# Shaping a minibinder against a Pseudomonas bacteriocin

## The starting design

The target is a bacteriocin from Pseudomonas brassicacearum, or possibly one domain of it, and the binder is a 70-residue miniprotein. All structures and effects described here come from computational prediction, and none has been confirmed by experiment.

Target sequence: MLSEKVKVLTEDSRRLASQIAETESKVKQAAERANSGVIPASPTDVSLAKNIEEAQKLKEASKLIVGGGEAVTLGIFYTKVRNKGEWDYKQRDKTYEDFGNFNYGATGTAAGIPEQVLLRAAGAAQSIAGTSDEKFGNWWTESPYGDDEIDQIWITAGIKYAKSKDF

Starting binder sequence: MSDDDFTEEEQEEIMDEAEEILPPLHERLKKLRKEAEDGEEVADILGMIFFIVMHQEYQEVMERIRRERQ

The two are predicted to dock like this:
């Protein structure tokens, strides 16, 4: 009977609207926390300052290598931040995902990588891996570049943090 | 050189000039990823390649713009 299908569709629509509202609230909360200058909690054995120092060493090392130095150091940086890399902190526990994004933005900036490259690369890599969500657009247009919007907020916060410290 | 001398609008202009190169390359890498039997290792390599090329294109355009401003 069509009335039963209409009831199911009505309940599904209500559930979707609630999920959208919850998502919008989470995005707003992330933006407010990021704008307040909060640094997300890291694992106890991880130091953001040490990670930034490593990234600065990569930037300096690229200057010493004649021809192709940037490609080598960018490759090393990529292996640290890629899925299951040393700096992919969500692999330890999902509660470190925001710190992982903040660290990517901060260390990428300290390594000398431009903001637009960092922001777009996050979505581009997910698109190549087949893990992107279509609702987030694509990497070469505008924010969030095919990446999760909350992820981009925290990457941006990490970039701003590093710039504020002149890393 | 860094991008901190450039406004957000200027940084977007740099990416816009790479439009003929970067989006087509990205699409070819996605196709190669789909055709590969393995998934995760190939995706890592292709992602690394694209990241390096994107940075190189950004730097080349930025350097050209800086020279034109002198």
């Amino acid at each position: 009977m069509l009335s039963e299908k209409v009831k199911v569709l009505t309940e599904d629509s209500r559930r979707l609207a609630s999920q959208i509202a919850e998502t919008e609230s989470k995005v707003k909360q992330a933006a407010e926390r990021a704008n307040s200058g909060v640094i997300p909690a890291s694992p106890t054995d991880v130091s953001l300052a040490k990670n930034i120092e490593e990234a600065q060493k990569l930037k300096e090392a690229s200057k010493l290598i004649v021809g192709g130095g940037e490609a080598v150091t960018l490759g090393i940086f990529y292996t640290k931040v890629r899925n299951k890399g040393e700096w992919d902190y969500k692999q330890r526990d999902k509660t470190y995902e925001d710190f992982g994004n903040f660290n990517y933005g901060a260390t990428g900036t300290a390594a000398g990588i431009p903001e637009q490259v960092l922001l777009r690369a996050a979505g581009a890599a997910q698109s190549i891996a087949g893990t992107s969500d279509e609702k987030f657009g694509n990497w070469w247009t505008e924010s969030p570049y095919g990446d999760d919007e909350i992820d981009q907020i925290w990457i941006t916060a990490g970039i701003k943090y590093a710039k504020s410290k002149d890393f | 050189m860094s991008d901190d001398d450039f406004t957000e609008e200027e940084q977007e202009e740099i990416m816009d000039e790479a439009e003929e190169i970067l989006p087509p390359l990205h699409e070819r890498l996605k196709k190669l990823r789909k055709e590969a039997e393995d998934g995760e290792e190939v995706a890592d390599i292709l992602g690394m390649i694209f990241f390096i090329v994107m940075h190189q294109e950004y730097q080349e355009v930025m350097e050209r713009i800086r020279r034109e401003r002198q």

The binder lays two helices against the target. Along helix 1, M15 meets target R120, while E19, L22 and P23 lie against the target's loop tryptophans, W139 and W140. Binder H26 hydrogen bonds to target W139 and the backbone of A124, and L29, K30 and R33 gather around target I128.

On helix 2, binder F50, F51 and M54 cover a largely nonpolar surface that includes target L74, Y78, V117, A121 and A124. Binder E40 and D44 form salt bridges with target K84 and R82, respectively.

Each step is compared with the reference, meaning the best design so far, which is initially the starting design.

## Step 1: F50L

Replacing F50 with leucine in helix 2 decreases predicted affinity. The phenylalanine touches target A124, I128 and W139, whereas leucine reaches only the first two. Binder H26 also trades its hydrogen bond to the backbone of target A124 for one to S127. The larger aromatic side chain seems better able to span this patch, and F50 stays.

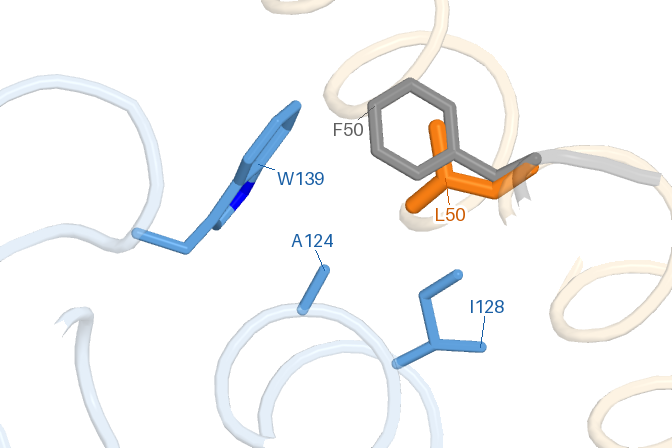
F50L beside target A124, I128 and W139, with the old side chain in gray, the new one in orange and target residues in blue. Only one of the repeated predictions is pictured each time, with dashes for its possible hydrogen bonds; the text goes by what most predictions agree on, which may be fewer bonds.

## Step 2: L46M

L46M is predicted to destabilize the complex. Either side chain at this helix 2 position only grazes target I128, but with methionine, binder L29 loses its own contact with I128. Branched leucine may support the neighboring side chains better than flexible methionine does. The reference is unchanged.

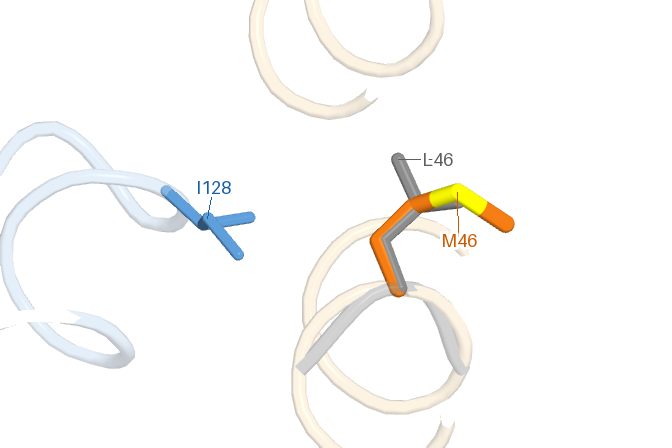
L46M with target I128.

## Step 3: D16Y

With D16Y in helix 1, predicted affinity increases. The aspartate has no consistent partner on the target. Tyrosine rests against target W140 and hydrogen bonds to the backbone of T141, and binder E12 gains a salt bridge with target R120. A long side chain with both a ring and a hydroxyl plausibly suits a loop that offers an aromatic surface beside polar backbone groups. This variant becomes the reference.

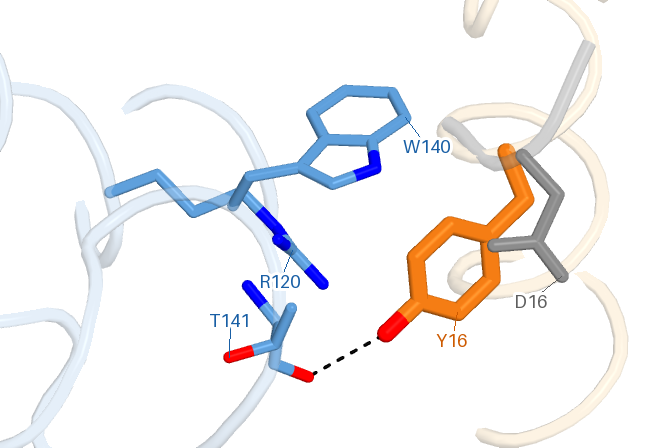
D16Y with target R120, W140 and T141.

## Step 4: H26Y

H26Y sharply decreases predicted affinity. Tyrosine keeps the histidine's contacts with target A124, I128 and W139, but exchanges the hydrogen bonds to A124 and W139 for one to S127. On helix 2, binder F51 loses touch with target V117. The contacts alone do not explain so large an effect, although the protruding hydroxyl may be hard to accommodate. The replacement is discarded.

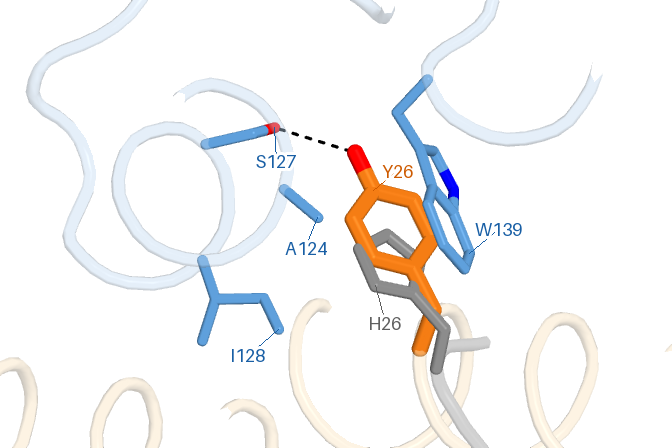
H26Y among target A124, S127, I128 and W139.

## Step 5: L29K and R33N

Together, L29K and R33N are predicted to be very harmful. In the reference, both helix 1 residues lie against target I128. The variant has no reliably modelled binding position, so its contacts cannot be read. Placing a charge and a short polar group beside an isoleucine could spoil a nonpolar contact, but the two effects cannot be separated. Neither replacement is kept.

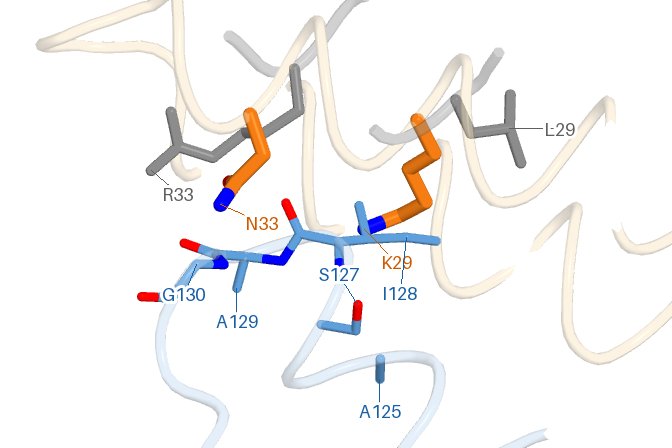
L29K and R33N, laid onto the earlier design's pose, near target A125, S127, I128, A129 and G130.

## Step 6: M15N and G47A

Combining M15N with G47A is predicted to destabilize the complex severely. On helix 1, methionine contacts target Q116, V117, R120 and W140, while the shorter asparagine merely brushes Q116 and R120. On helix 2, glycine lies just within reach of target Y78 and I128, and alanine presses against both as well as A125. Lost nonpolar coverage at position 15, crowding at position 47, or both could be responsible. The pair is dropped.

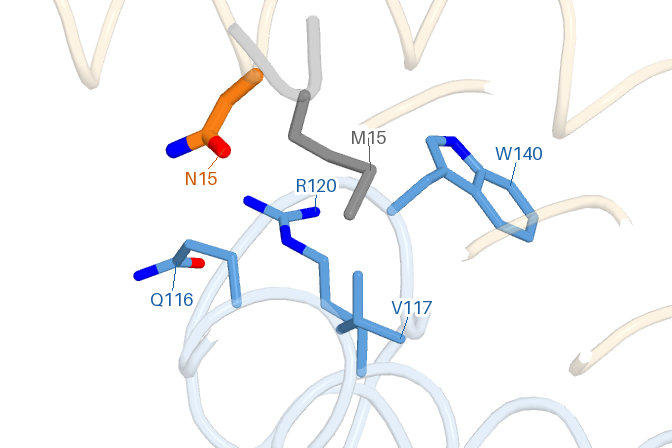
M15N with target Q116, V117, R120 and W140.

## Step 7: G47E

G47E alone causes a large decrease in predicted affinity. Glutamate hydrogen bonds to target Y78 and contacts Y78, A125 and I128, yet binder M15 and Y16 both lose target W140. The likely explanation is that glycine lets helix 2 approach closely, leaving little room for a side chain, particularly a charged one. More contacts at one position need not mean a better overall fit, and G47 remains.

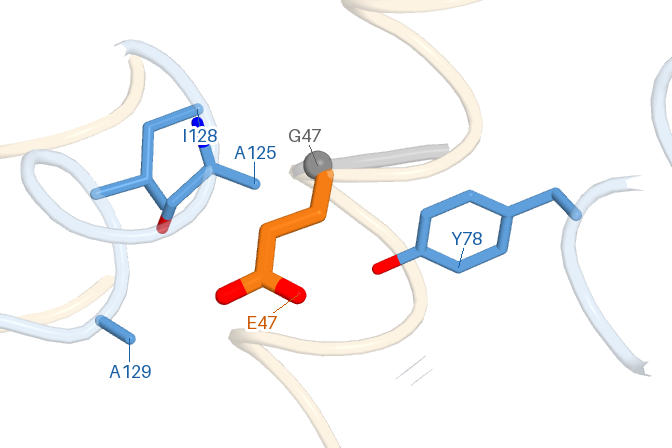
G47E with target Y78, A125, I128 and A129.

## Step 8: M15E

The replacement M15E is predicted to be strongly harmful. Glutamate forms a salt bridge with target R120 but gives up the methionine's broad contact with Q116, V117, R120 and W140. Binder E12 meanwhile loses its bridge to R120, so the arginine only changes partners. As the asparagine variant also hints, this position seems to need a long nonpolar side chain. M15 is retained.

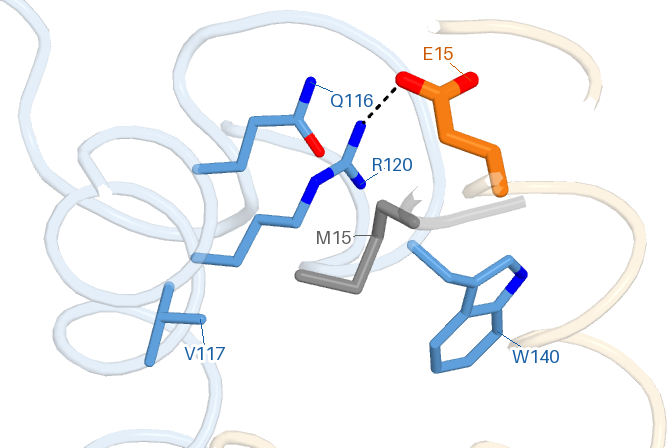
M15E near target Q116, V117, R120 and W140.

## Step 9: E19K and L22F

When E19K and L22F are made together, predicted affinity decreases steeply. Both original helix 1 residues touch target W140 in the reference. Lysine only skims that ring, phenylalanine contacts target W139 instead, and binder M15 and Y16 lose W140 too. The fit around the tryptophans appears disturbed, though neither replacement can be singled out. The reference stands.

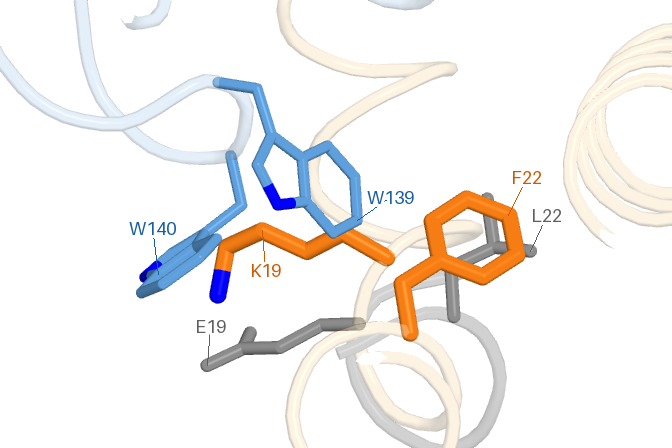
E19K and L22F beside target W139 and W140.

## Step 10: H26S

H26S is predicted to destabilize the complex substantially. Serine preserves the contact and hydrogen bond with target W139, but it no longer reaches A124 or I128. This suggests that the hydrogen bond is not enough, and that the histidine ring contributes by filling the space between the target's helix and loop. Serine is not adopted.

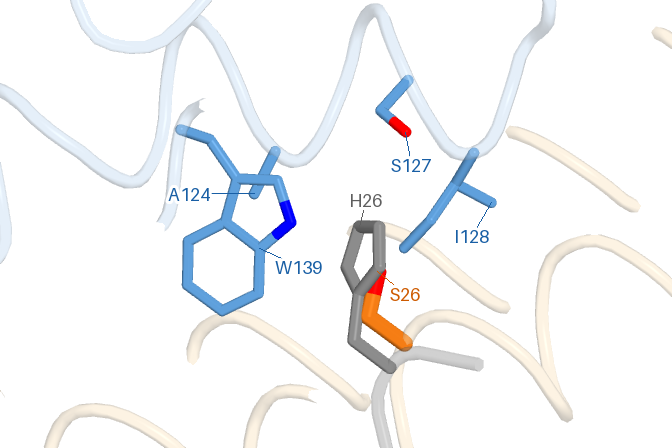
H26S with target A124, S127, I128 and W139.

## Step 11: L29A

Shortening L29 to alanine greatly decreases predicted affinity. Alanine still touches target I128, so the local contacts give no clear explanation. Farther along the helix, binder M15 and Y16 lose target W140. Leucine's bulk may cover I128 more fully or help hold the binder's helices in place, and L29 stays.

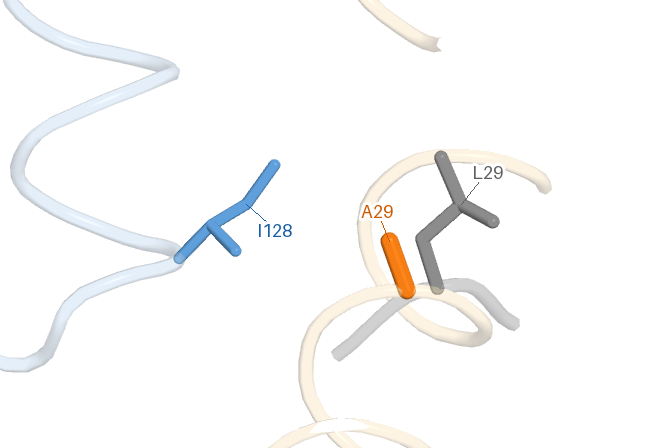
L29A beside target I128.

## Step 12: P23M and H26F

The pair P23M and H26F is predicted to stabilize the complex. In the reference, proline touches only target W140, whereas methionine lies against both W139 and W140. Phenylalanine gives up the histidine's hydrogen bonds but keeps its contacts with target A124, I128 and W139, and adds S127 and W140. Binder M15 and Y16 again lose W140, so that loss is not decisive in itself.

Nonpolar coverage of the tryptophans may outweigh the hydrogen bonds, and removing a proline may also regularize helix 1. The contrast with H26Y could reflect the absent hydroxyl, the accompanying methionine, or both. Neither replacement earns the credit alone, and both enter the new reference.

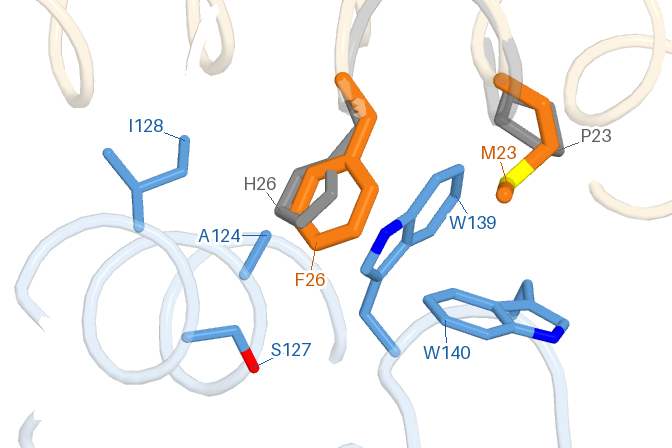
P23M and H26F with target A124, S127, I128, W139 and W140.

## Step 13: E40K

Reversing the charge with E40K is predicted to be harmless, with no clear benefit. The glutamate in helix 2 forms a salt bridge with target K84, while lysine makes only a glancing contact with target N83. The bridge probably contributes little, as is common for ion pairs exposed to water. The reference keeps E40.

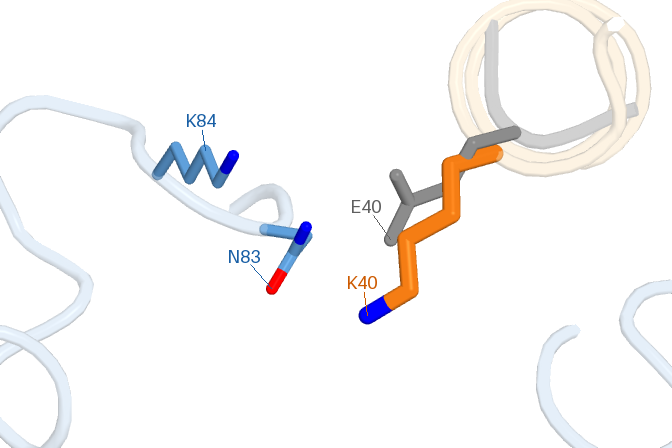
E40K near target N83 and K84.

## Step 14: Q11P

Predicted affinity decreases with Q11P. Glutamine lightly touches target E115 and Q116, and proline retains only the faint contact with Q116. Binder Y58 also loses Q116. Since so little direct contact is at stake, the cost may lie in the backbone, where proline cannot donate a hydrogen bond within helix 1. Q11 is kept.

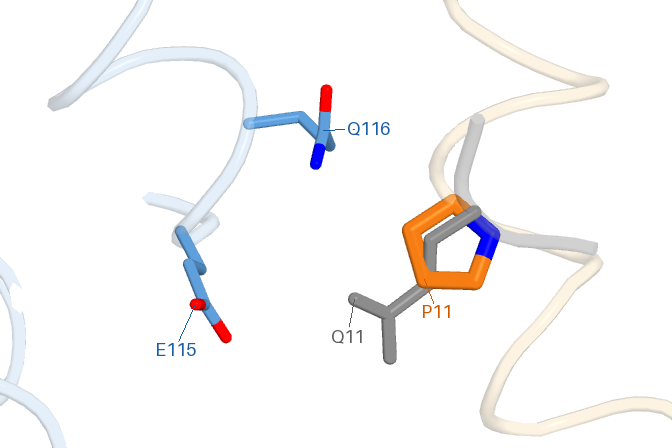
Q11P beside target E115 and Q116.

## Step 15: Y58I

Y58I, in helix 2, is predicted to be harmful. Tyrosine spreads over target P114, Q116 and V117, but isoleucine reaches only V117. New hydrogen bonds from binder D3 and Q11 to the target apparently do not compensate. A broad ring seems to suit this end of the site better than a short branched side chain, and Y58 remains.

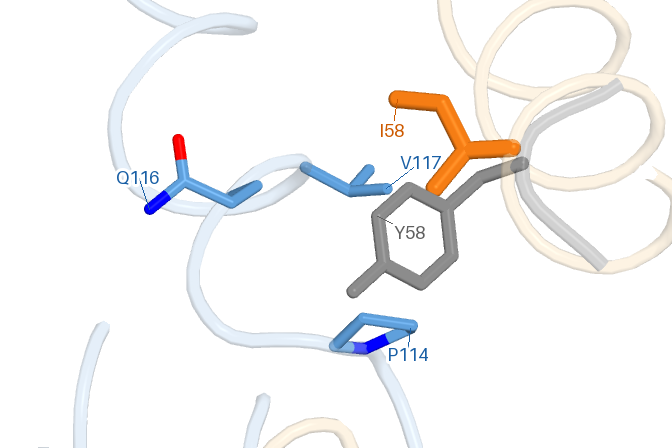
Y58I with target P114, Q116 and V117.

## Step 16: R33T and G47Y

Introducing R33T with G47Y is predicted to destabilize the complex greatly. Threonine maintains the arginine's contact with target I128. Tyrosine, in place of the scarcely engaged glycine, contacts target Y78, A121, A124, A125 and I128 and hydrogen bonds to the backbone of A121. However, binder M15, L22 and F26 lose contacts with target V117, W139 and W140, respectively. Crowding at position 47 would agree with the alanine and glutamate variants, though R33T may contribute. Both are set aside.

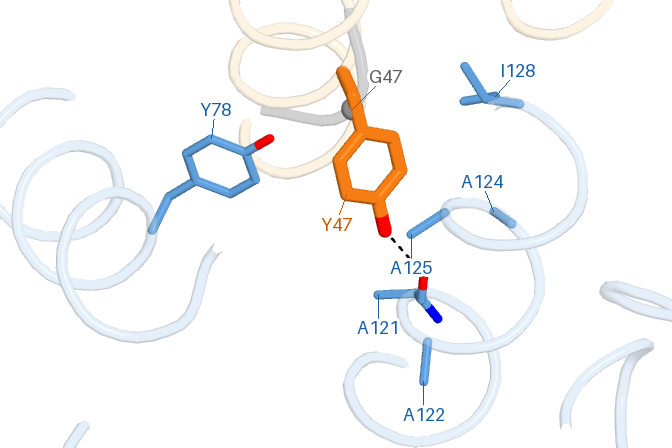
G47Y among target Y78, A121, A122, A124, A125 and I128.

## Step 17: E19I

E19I increases predicted affinity. The glutamate in helix 1 touches only target W140, while isoleucine contacts both W139 and W140. Binder E12 regains its salt bridge with target R120, and Y16 its hydrogen bond to the backbone of T141, although binder F26 and M54 shed some contacts. A hydrocarbon side chain probably suits the tryptophan faces better than a carboxylate that needs water. The replacement is carried into the reference.

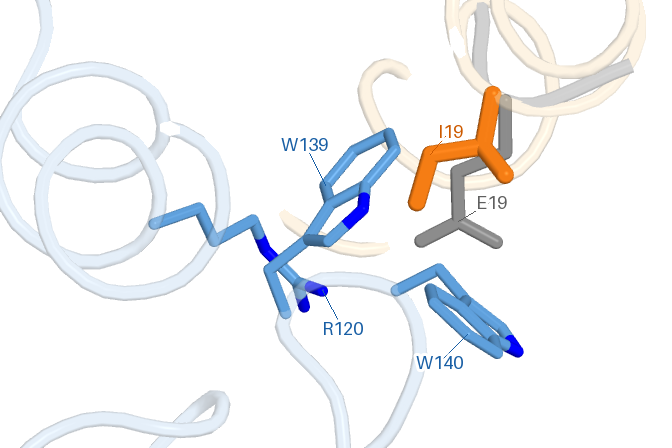
E19I with target R120, W139 and W140.

## Step 18: R33G and M48I

With R33G and M48I together, predicted affinity decreases. Arginine lies along target I128 and A129, whereas glycine scarcely meets I128, and binder K30 loses that contact as well. On helix 2, isoleucine keeps the methionine's contact with target Y78 but misses G75. Both replacements reduce coverage, and glycine may also loosen helix 1, so the cost cannot be assigned to either one. Neither is retained.

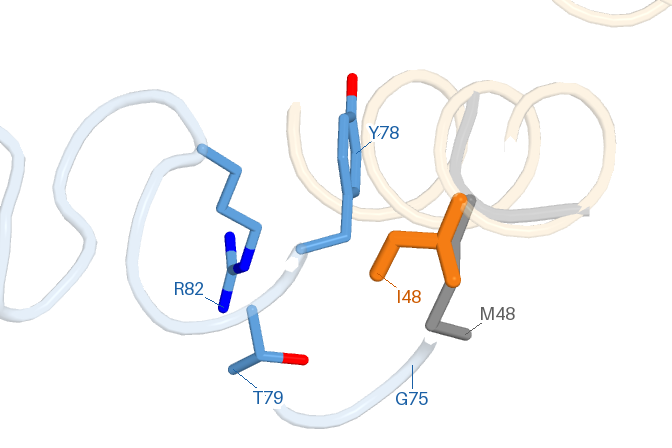
M48I with target G75, Y78, T79 and R82.

## The resulting design

The best design is the reference from step 17, carrying D16Y, E19I, P23M and H26F. Its interface is modelled with confidence, and its predicted affinity is far higher than that of the starting design.

Final binder sequence: MSDDDFTEEEQEEIMYEAIEILMPLFERLKKLRKEAEDGEEVADILGMIFFIVMHQEYQEVMERIRRERQ

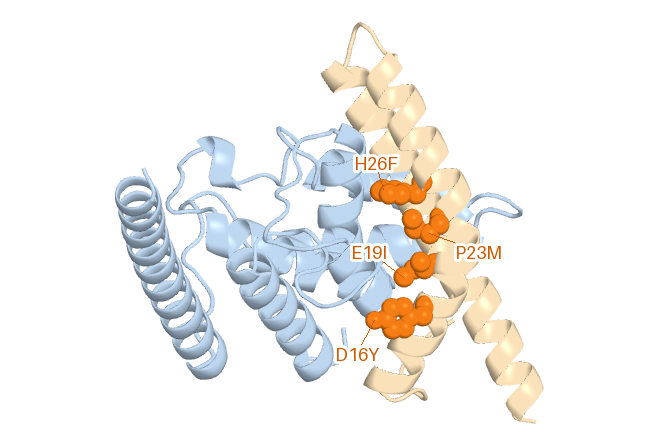
The whole final complex, with the target in pale blue, the binder in pale orange and the side chains that differ from the start as orange spheres.

## What this target wants from a binder

The predictions favor a nonpolar helix face against target W139 and W140, supplied here by binder I19, L22, M23 and F26, with the last two supported only as a pair. Tyrosine at binder position 16 extends this face to the backbone of target T141. A long nonpolar residue is preferred at position 15, beside target V117 and R120, and leucines at 29 and 46, beside target I128.

On helix 2, the predictions favor aromatic rings at binder positions 50 and 58 and glycine at 47. Binder F51, M54 and H55 also cover much of the site in the models, but their preferences are untested. The salt bridge from binder E40 appears dispensable.

The changes to avoid, by these predictions, are shrinking the nonpolar anchors, trading M15 for a salt bridge, putting serine or tyrosine at position 26 as a lone replacement, placing proline at 11, and adding bulk at 47. Overall, the models favor close nonpolar coverage of the target's tryptophans and I128, with enough clearance for both binder helices to stay seated.